Designing a nanobody against a DNA ligase BRCT domain

The starting design is a nanobody that sits with all three of its binding loops, CDR1 to CDR3, against the BRCT domain of DNA ligase from Methylacidiphilum infernorum. Every structure and every effect on binding described here is computed by a predictive model, not measured.

Target sequence: ASSGTLSGKTFVITGTLSEPRESIAQKIISKGGRVSNSLSRKTSYLVVGSDPGSKLQEAKKLGIPLINEQELLEMLHGG

Starting nanobody: QVQLVESGGGLVQAGDSLRVSCAGSGFPFSNHAMGWFRQAPGKEREFVASINILGRTDYADSVRGRFTISRDNAESMMYLQMNSLKPEDTAVYYCAANRRAVRLYRDEDEYDYWGQGTQVTVSS

Predicted starting complex, target first:
């Protein structure tokens, strides 16, 4: 449902995470969030793993807030 | 355009309380960690308090127990309630925003957007 704690928030994941990317994406979706493969001005957060590619610099140019995997997990538990 | 505007400063006596406010516009306020800093005459700007997107807070030791930071994301407002004010609290108070949404930082270099400040003067 769209009433989760992450409702209205769009996440883009870059780099390598400790959990499978699909597992992380499903956790975000279960809390009402959306996951996209592309950054845009509508992106709420870039989730930054190890060895991030060009998306890190792109997010900085667009002013997109950044979180790492640990911080995302705190957001998932904070609701 | 990004703006942070502080208000609520003034002259008070030692022992008084005062609430300063920060209004944010031009950026997604609810997605940013927020902080208060202060600068007394002749001193470097110093950390006062911060609050992340989850409502977790951090305070400088000098204000812990006397100051309370809070935020209202629906109104894009951050507040600093300052109780038991001392002359040593006299300073220009600045609000700041950090794109790093969850980790709380004390270093002013980590903050991306800044207000112009509001003067708080505590007389003895």
């Amino acid at each position: 449902a769209s009433s989760g704690t992450l409702s209205g928030k769009t996440f883009v994941i870059t780099g390598t995470l400790s959990e499978p990317r699909e597992s992380i994406a499903q956790k975000i979706i279960s809390k009402g969030g959306r996951v996209s493969n592309s950054l845009s001005r509508k992106t709420s957060y870039l989730v930054v793993g190890s060895d991030p590619g060009s998306k890190l610099q792109e997010a900085k140019k667009l002013g997109i807030p950044l979180i790492n995997e640990q911080e995302l997990l705190e957001m998932l538990h904070g609701g | 355009q990004v703006q942070l505007v502080e208000s609520g400063g003034g002259l008070v006596q030692a022992g008084d309380s005062l609430r300063v406010s920060c209004a944010g516009s031009g950026f997604p306020f609810s997605n940013h960690a927020m902080g208060w800093f202060r600068q007394a005459p002749g001193k470097e700007r110093e950390f006062v308090a911060s609050i992340n997107i989850l409502g977790r807070t951090d305070y400088a030791d000098s204000v812990r127990g006397r100051f309370t930071i809070s935020r209202d994301n629906a109104e894009s407002m951050m507040y600093l309630q300052m109780n038991s004010l001392k002359p040593e609290d006299t300073a220009v108070y600045y609000c700041a925003a950090n794109r790093r949404a969850v980790r709380l930082y004390r270093d002013e270099d980590e903050y991306d957007y800044w207000g112009q400040g509001t003067q708080v003067t505590v007389s003895s």

Residues are numbered sequentially along each chain, not by an antibody scheme. In CDR1, Ser30 and Asn31 hydrogen-bond to target Lys9. Asn31 also hydrogen-bonds to target Tyr45 and lies against it, and both Asn31 and His32 rest on target Pro65. In CDR2, Ile53 meets target Tyr45 and Met75, Leu54 covers target Glu74 and Met75, and Arg56 forms a salt bridge with that glutamate.

In CDR3, Arg99 lies over target Gly63, hydrogen-bonds to the backbone of target Lys60, and pairs its own backbone with that of target Leu66. Further along this loop, Ala101 rests on target Tyr45, Val102 touches target Glu71 and Met75, and the backbone of Arg103 hydrogen-bonds to the same Glu71. This design is the initial reference, meaning the best design so far, from which each variant is made and against which it is judged.

What does aspartate in place of the binder's Ser30 do? Predicted binding is essentially unchanged. The hydrogen bond to target Lys9 becomes a salt bridge, but a charge pair near solvent may repay little more than the cost of shedding water. The reference keeps its serine.

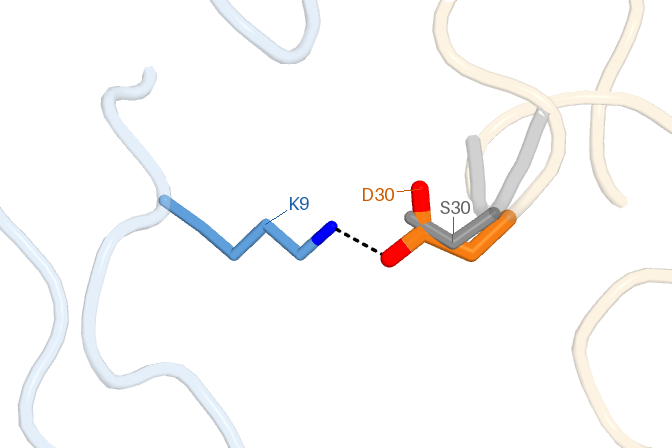
Aspartate (orange) in place of Ser30 (gray), with target Lys9 (blue), in the colours used for new, old and target side chains throughout the close-ups. Throughout, dashed lines are the polar contacts of just the one model drawn; the discussion ignores those that don't recur across predictions.

How does phenylalanine in place of the binder's Ala101 fare? It is expected to hurt. Alanine fits its methyl group against target Tyr45, whereas the variant cannot be placed reliably on the target. The likely explanation is too little room for an aromatic ring.

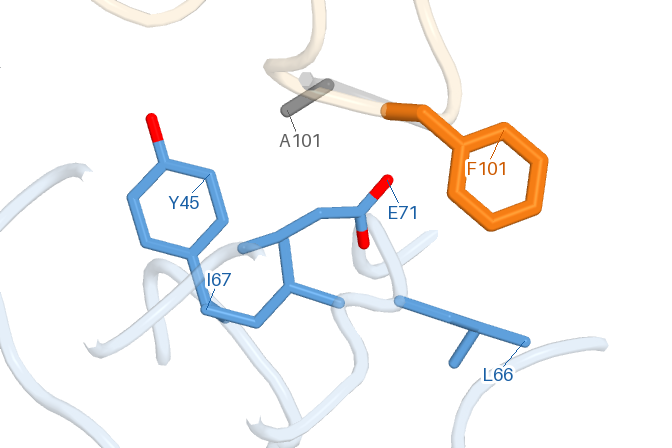
Phenylalanine in place of Ala101, with target Tyr45, Leu66, Ile67 and Glu71.

What about tyrosine in place of the binder's Asn31? The predicted effect is negative. Asparagine's compact amide hydrogen-bonds to both target Lys9 and Tyr45, and with tyrosine the modelled complex becomes uncertain. Tyrosine can form hydrogen bonds too, but its hydroxyl probably lies too far out to serve these partners.

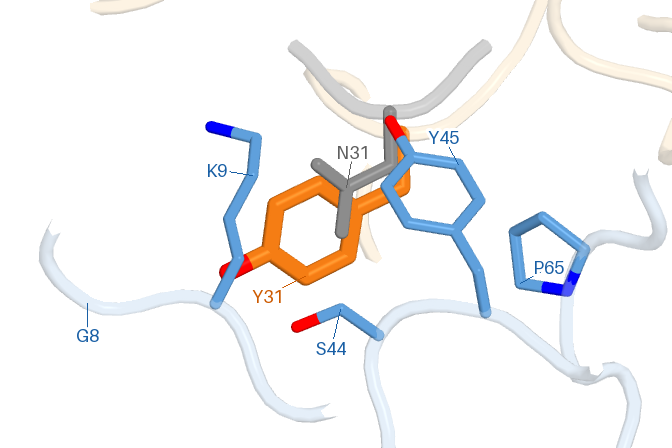
Tyrosine in place of Asn31, with target Lys9, Ser44, Tyr45 and Pro65.

Does lysine in place of the binder's Arg100 make a difference? Yes, this mutation is expected to hurt. Arginine only grazes target Leu66, and lysine preserves the charge, yet no dependable binding arrangement emerges. So light a contact does not explain the result.

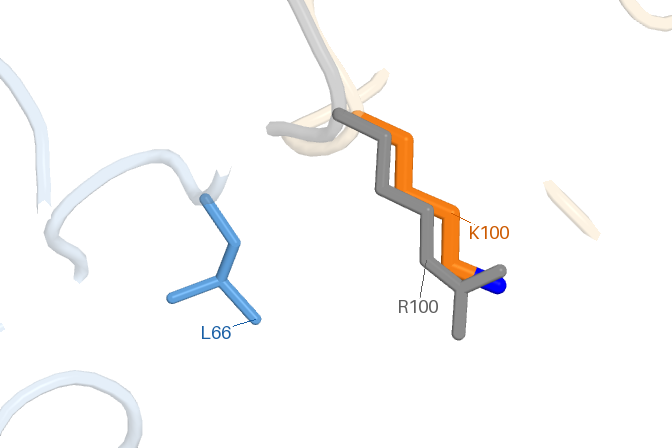
Lysine in place of Arg100, with target Leu66.

What happens with arginine in place of the binder's Asn31? The predicted effect is strongly negative. The amide that bonds to target Lys9 and Tyr45 is gone, and the nanobody's position is left in doubt. A long, positive side chain may both crowd the site and repel the lysine.

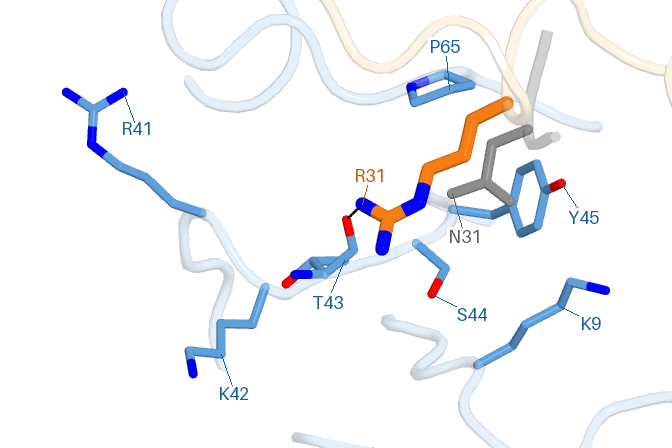
Arginine in place of Asn31, with target residues including Lys9, Arg41, Lys42 and Tyr45.

What if the binder takes tyrosine in place of Asn31 and methionine in place of Val102? Together they are expected to hurt. The variant replaces both the amide at target Lys9 and Tyr45 and the valine against target Glu71 and Met75, and yields no trustworthy complex. Tyrosine is already unfavorable alone, so methionine's part is unclear.

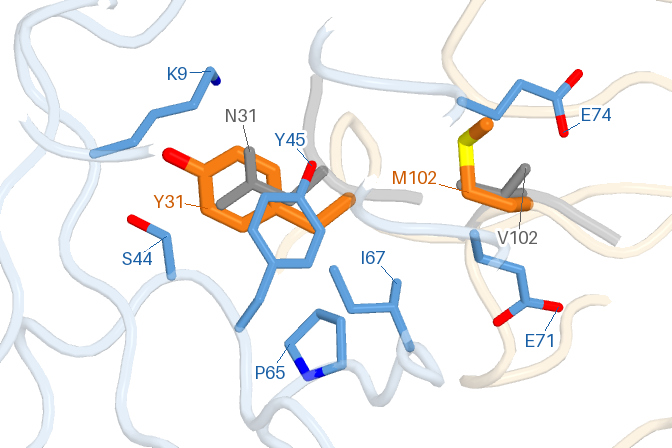
Tyrosine in place of Asn31 and methionine in place of Val102, with target residues including Lys9, Tyr45 and Glu71.

How does the binder respond to leucine in place of Arg56 and glutamate in place of Arg103? The pair is expected to hurt badly. Leucine cannot make the salt bridge to target Glu74, and the fate of the backbone bond to target Glu71 is unknown because the placement is unreliable. Losing positive charge and adding negative charge beside these glutamates is a plausible cause, though neither mutation is isolated.

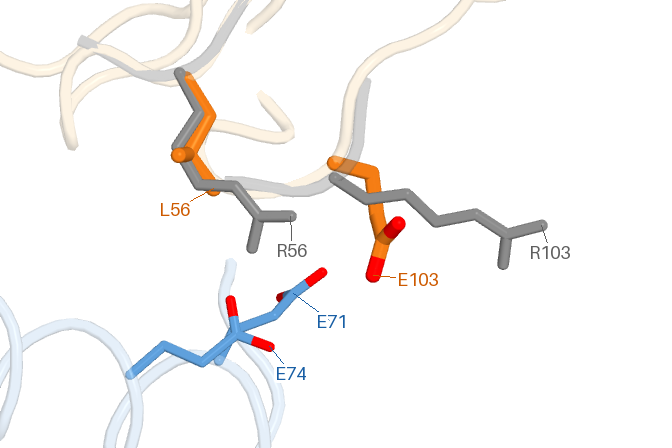
Leucine in place of Arg56 and glutamate in place of Arg103, laid onto the earlier design's pose, with target Glu71 and Glu74.

What comes of proline in place of the binder's Arg99? Its predicted effect is negative. Arginine reaches target Lys60 and Gly63 while its backbone pairs with target Leu66, but the variant finds no clear seat. Proline's short ring may cover too little of this target loop, or bend CDR3 awkwardly.

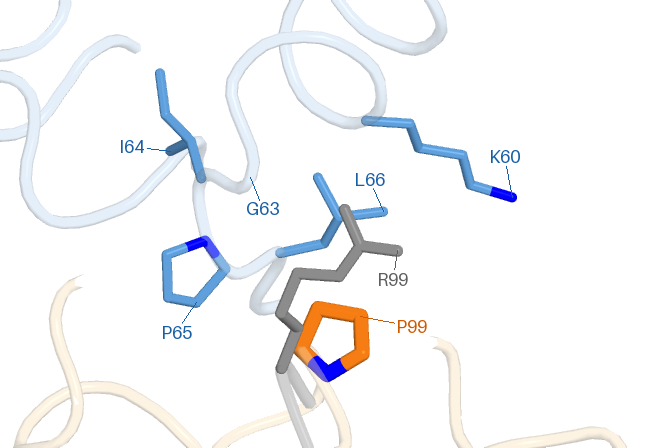
Proline in place of Arg99, with target Lys60 and Gly63 through Leu66.

And valine in place of the binder's Ile53? This is expected to help, and the variant becomes the reference. Isoleucine presses against target Tyr45 and Met75, while valine, one carbon smaller, just brushes Tyr45. Reduced contact does not itself explain a gain, but a smaller side chain may let its neighbors settle more comfortably.

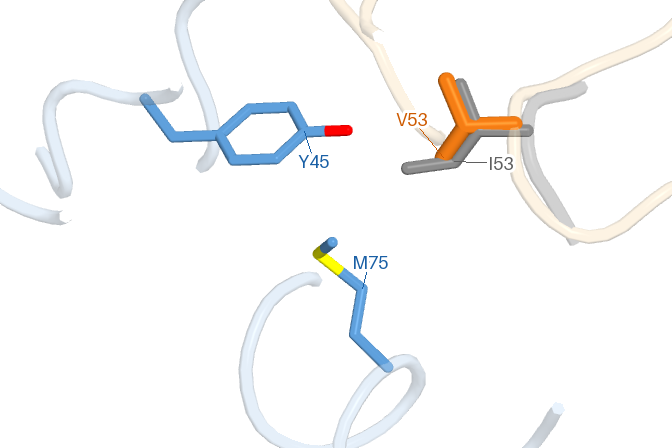
Valine in place of Ile53, with target Tyr45 and Met75.

What does phenylalanine in place of the binder's His32 bring? The predicted effect is positive, so Phe32 joins Val53 in the reference. Both rings lie on target Pro65, but the nonpolar phenyl ring is probably a better match for proline's hydrocarbon face. Nearby, binder Asn31 loses its contact with that proline, and binder Arg99 gains packing against target Leu66.

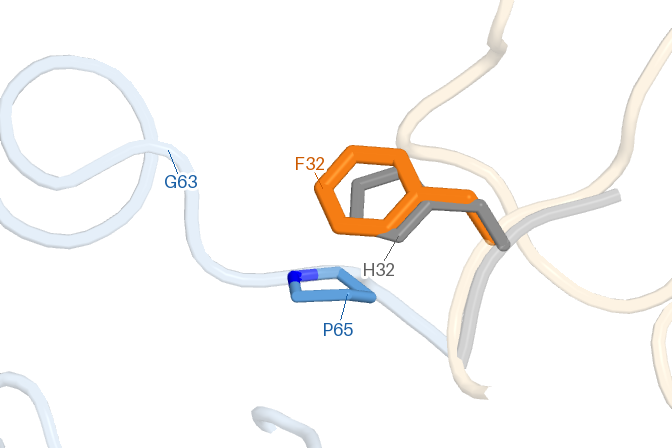
Phenylalanine in place of His32, with target Gly63 and Pro65.

How does threonine in place of the binder's Asn31 compare? It is expected to hurt a great deal. Threonine still touches target Lys9 and Tyr45 but hydrogen-bonds to neither. This suggests that being small and polar is not enough here, and that the amide's geometry matters.

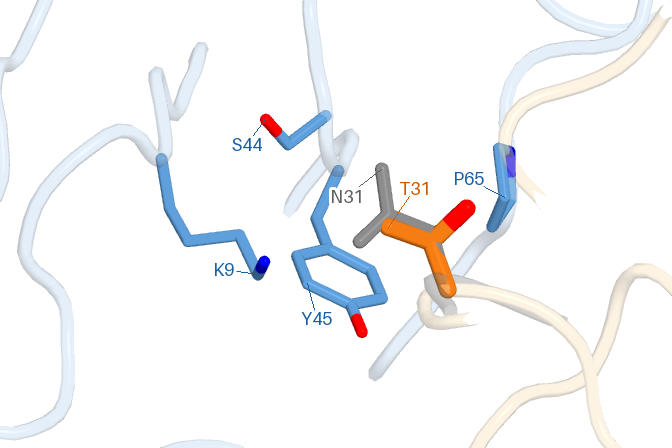
Threonine in place of Asn31, with target Lys9, Ser44, Tyr45 and Pro65.

What follows from threonine in place of the binder's Phe32? A large negative effect is predicted. Without the ring that covers target Pro65, the nanobody has no well-defined position. Since histidine and phenylalanine both make this contact, a broad, flat side chain seems to be what the proline needs.

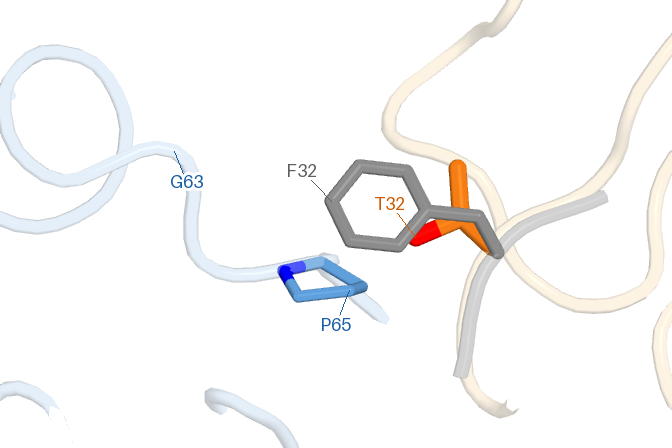
Threonine in place of Phe32, with target Gly63 and Pro65.

Where does leucine in place of the binder's Val53 lead? The predicted effect is sharply negative. Valine's light touch on target Tyr45 and Met75 gives way to an uncertain complex. Leucine is the same size as the original isoleucine, so shape probably matters: valine and isoleucine branch next to the backbone, while leucine spreads out further along.

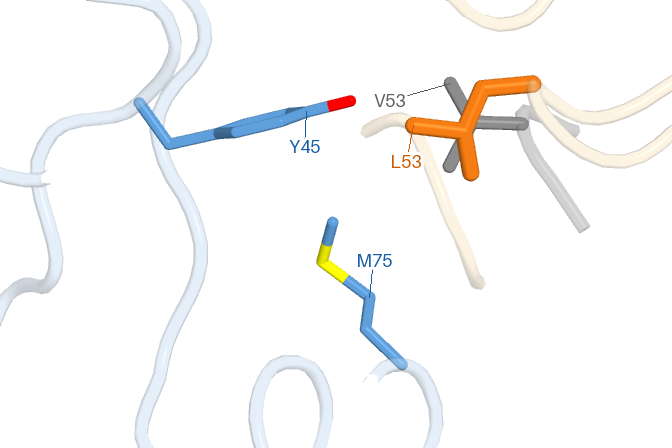
Leucine in place of Val53, with target Tyr45 and Met75.

What about leucine in place of the binder's Arg99? It is expected to help and is carried into the reference. By this stage arginine lies against target Ile64, Pro65 and Leu66. Leucine covers target Gly63, Ile64 and Pro65 and keeps the backbone bond to Leu66. This stretch is largely nonpolar, so it plausibly suits a hydrocarbon side chain better than a charged one.

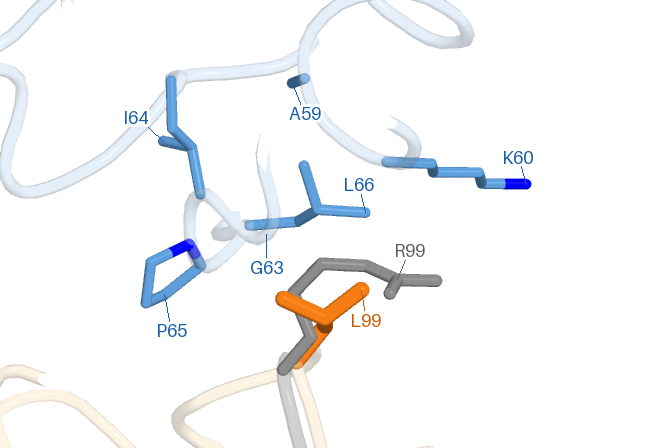
Leucine in place of Arg99, with target Ala59, Lys60 and Gly63 through Leu66.

What is the effect of leucine in place of the binder's Val102? The prediction is negative. Either side chain leans on target Glu71, and binder Arg103 even gains a salt bridge to that glutamate. The contacts do not account for the loss, and valine stays.

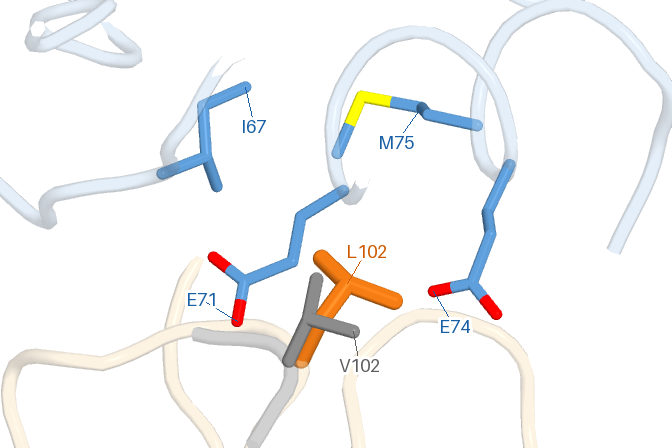
Leucine in place of Val102, with target Ile67, Glu71, Glu74 and Met75.

Does glycine in place of the binder's Ala33 matter? It is expected to hurt. Neither residue has a lasting contact with the target, but binder Leu99 loses touch with target Ile64. Alanine may support the loops from within, where the more flexible glycine would loosen them.

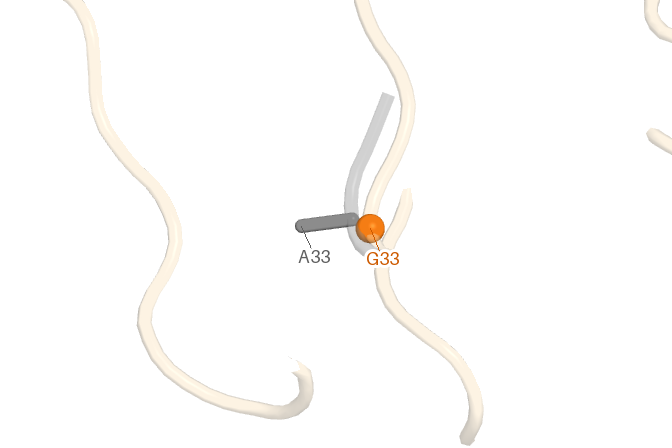
Glycine in place of Ala33, with no target residue near enough to be drawn.

How do glutamate in place of Ser30 and proline in place of Leu99 work together in the binder? Their predicted effect is negative. Glutamate, like serine in this reference, only skims target Lys9 and Tyr45. Proline retains the backbone bond to target Leu66 but gives up the packing on target Gly63, Ile64 and Pro65. That loss is the likelier cause, in keeping with the earlier proline variant, although this pair does not separate the two.

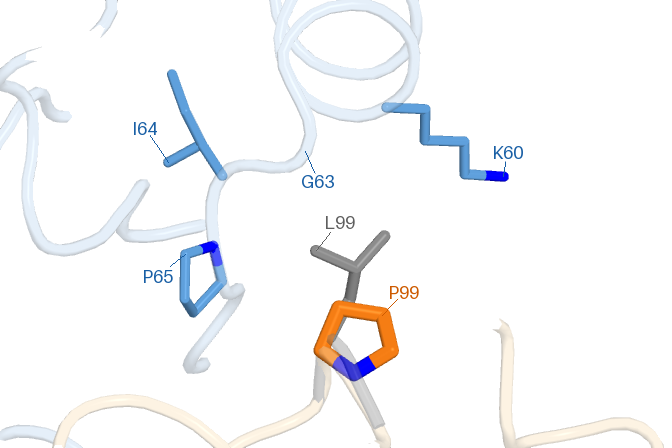
Proline in place of Leu99, with target Lys60, Gly63, Ile64 and Pro65.

What if the binder has leucine in place of Asn31 and arginine in place of Leu99? The combination is expected to hurt. Leu31 contacts target Lys9, Ser44 and Tyr45 and makes a backbone hydrogen bond to Tyr45, but the bond to Lys9 is lost. Arg99 keeps the backbone pairing while shifting its packing to target Lys60 and Leu66, and binder Arg103 regains its backbone bond to target Glu71. Either mutation could contribute, since one removes the amide and the other reverses a predicted gain.

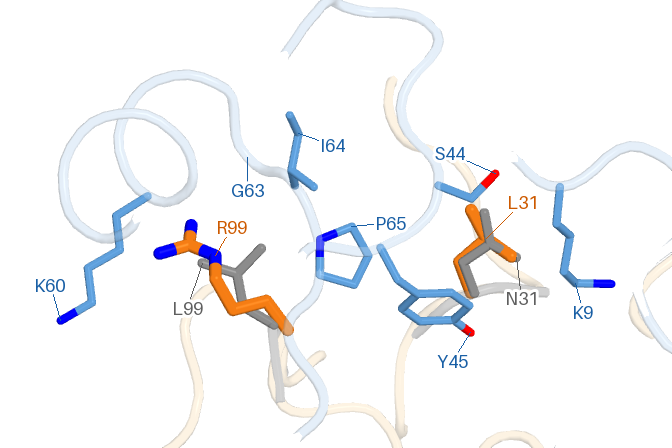
Leucine in place of Asn31 and arginine in place of Leu99, with target residues including Lys9, Tyr45, Lys60 and Pro65.

What do alanine in place of Pro28 and glutamate in place of Ser30 do for the binder? The predicted effect is positive, and both enter the reference. Position 28 makes no persistent target contact before or after, and position 30 still only brushes target Lys9 and Tyr45, so the contacts leave the gain unexplained. Alanine might relax CDR1, or glutamate might be drawn toward the lysine, but neither can be credited alone.

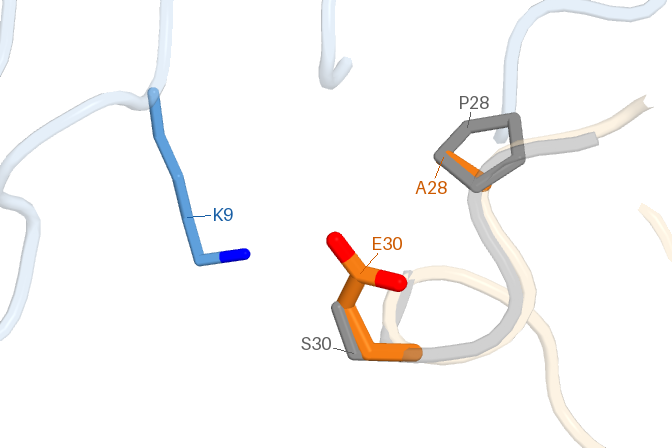
Alanine in place of Pro28 and glutamate in place of Ser30, with target Lys9.

This variant is the best design overall. It differs from the start by Ala28, Glu30, Phe32, Val53 and Leu99, its interface is modelled with confidence, and its predicted binding is far better than that of the starting design.

Final nanobody: QVQLVESGGGLVQAGDSLRVSCAGSGFAFENFAMGWFRQAPGKEREFVASINVLGRTDYADSVRGRFTISRDNAESMMYLQMNSLKPEDTAVYYCAANLRAVRLYRDEDEYDYWGQGTQVTVSS

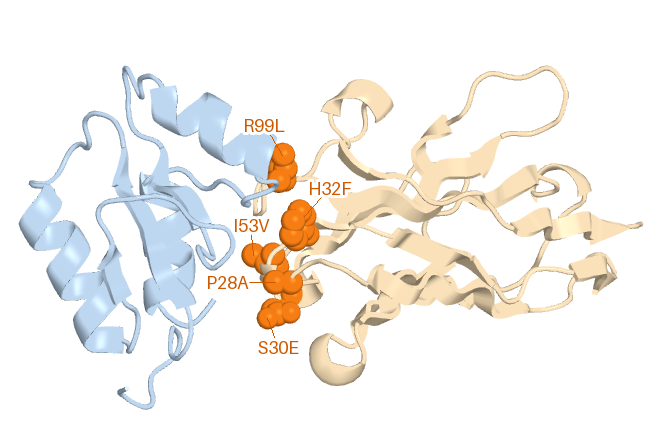
The final complex, with the target pale blue, the binder pale orange and the side chains that differ from the start as orange spheres.

Against this target, the predictions favor precise polar contacts alongside closely fitted nonpolar ones. In CDR1 they favor asparagine at 31, hydrogen-bonded to target Lys9 and Tyr45, and a nonpolar aromatic ring at 32 over target Pro65. In CDR3 they favor leucine at 99, which in the final complex lies along target Lys60, Gly63 and Ile64, and a small residue at 101 against target Tyr45. The backbones of both these CDR3 residues bond to target Leu66. Binder Arg100 also rests on that leucine, and binder Val102 on target Glu71.

In CDR2, Leu54 covers target Glu74, Met75 and Gly79, and Arg56 pairs with Glu74, though neither is tested alone. Behind these contacts, the predictions prefer binder Val53 and Ala33, with Ala28 and Glu30 as a pair. They argue against replacing the binder's Asn31 or Arg100, enlarging its residues 101 or 102, or giving it threonine at 32, leucine at 53 or proline at 99. Making the binder more negative beside target Glu71 and Glu74 also looks unfavorable, and an extra salt bridge is not in itself a sign of better predicted binding.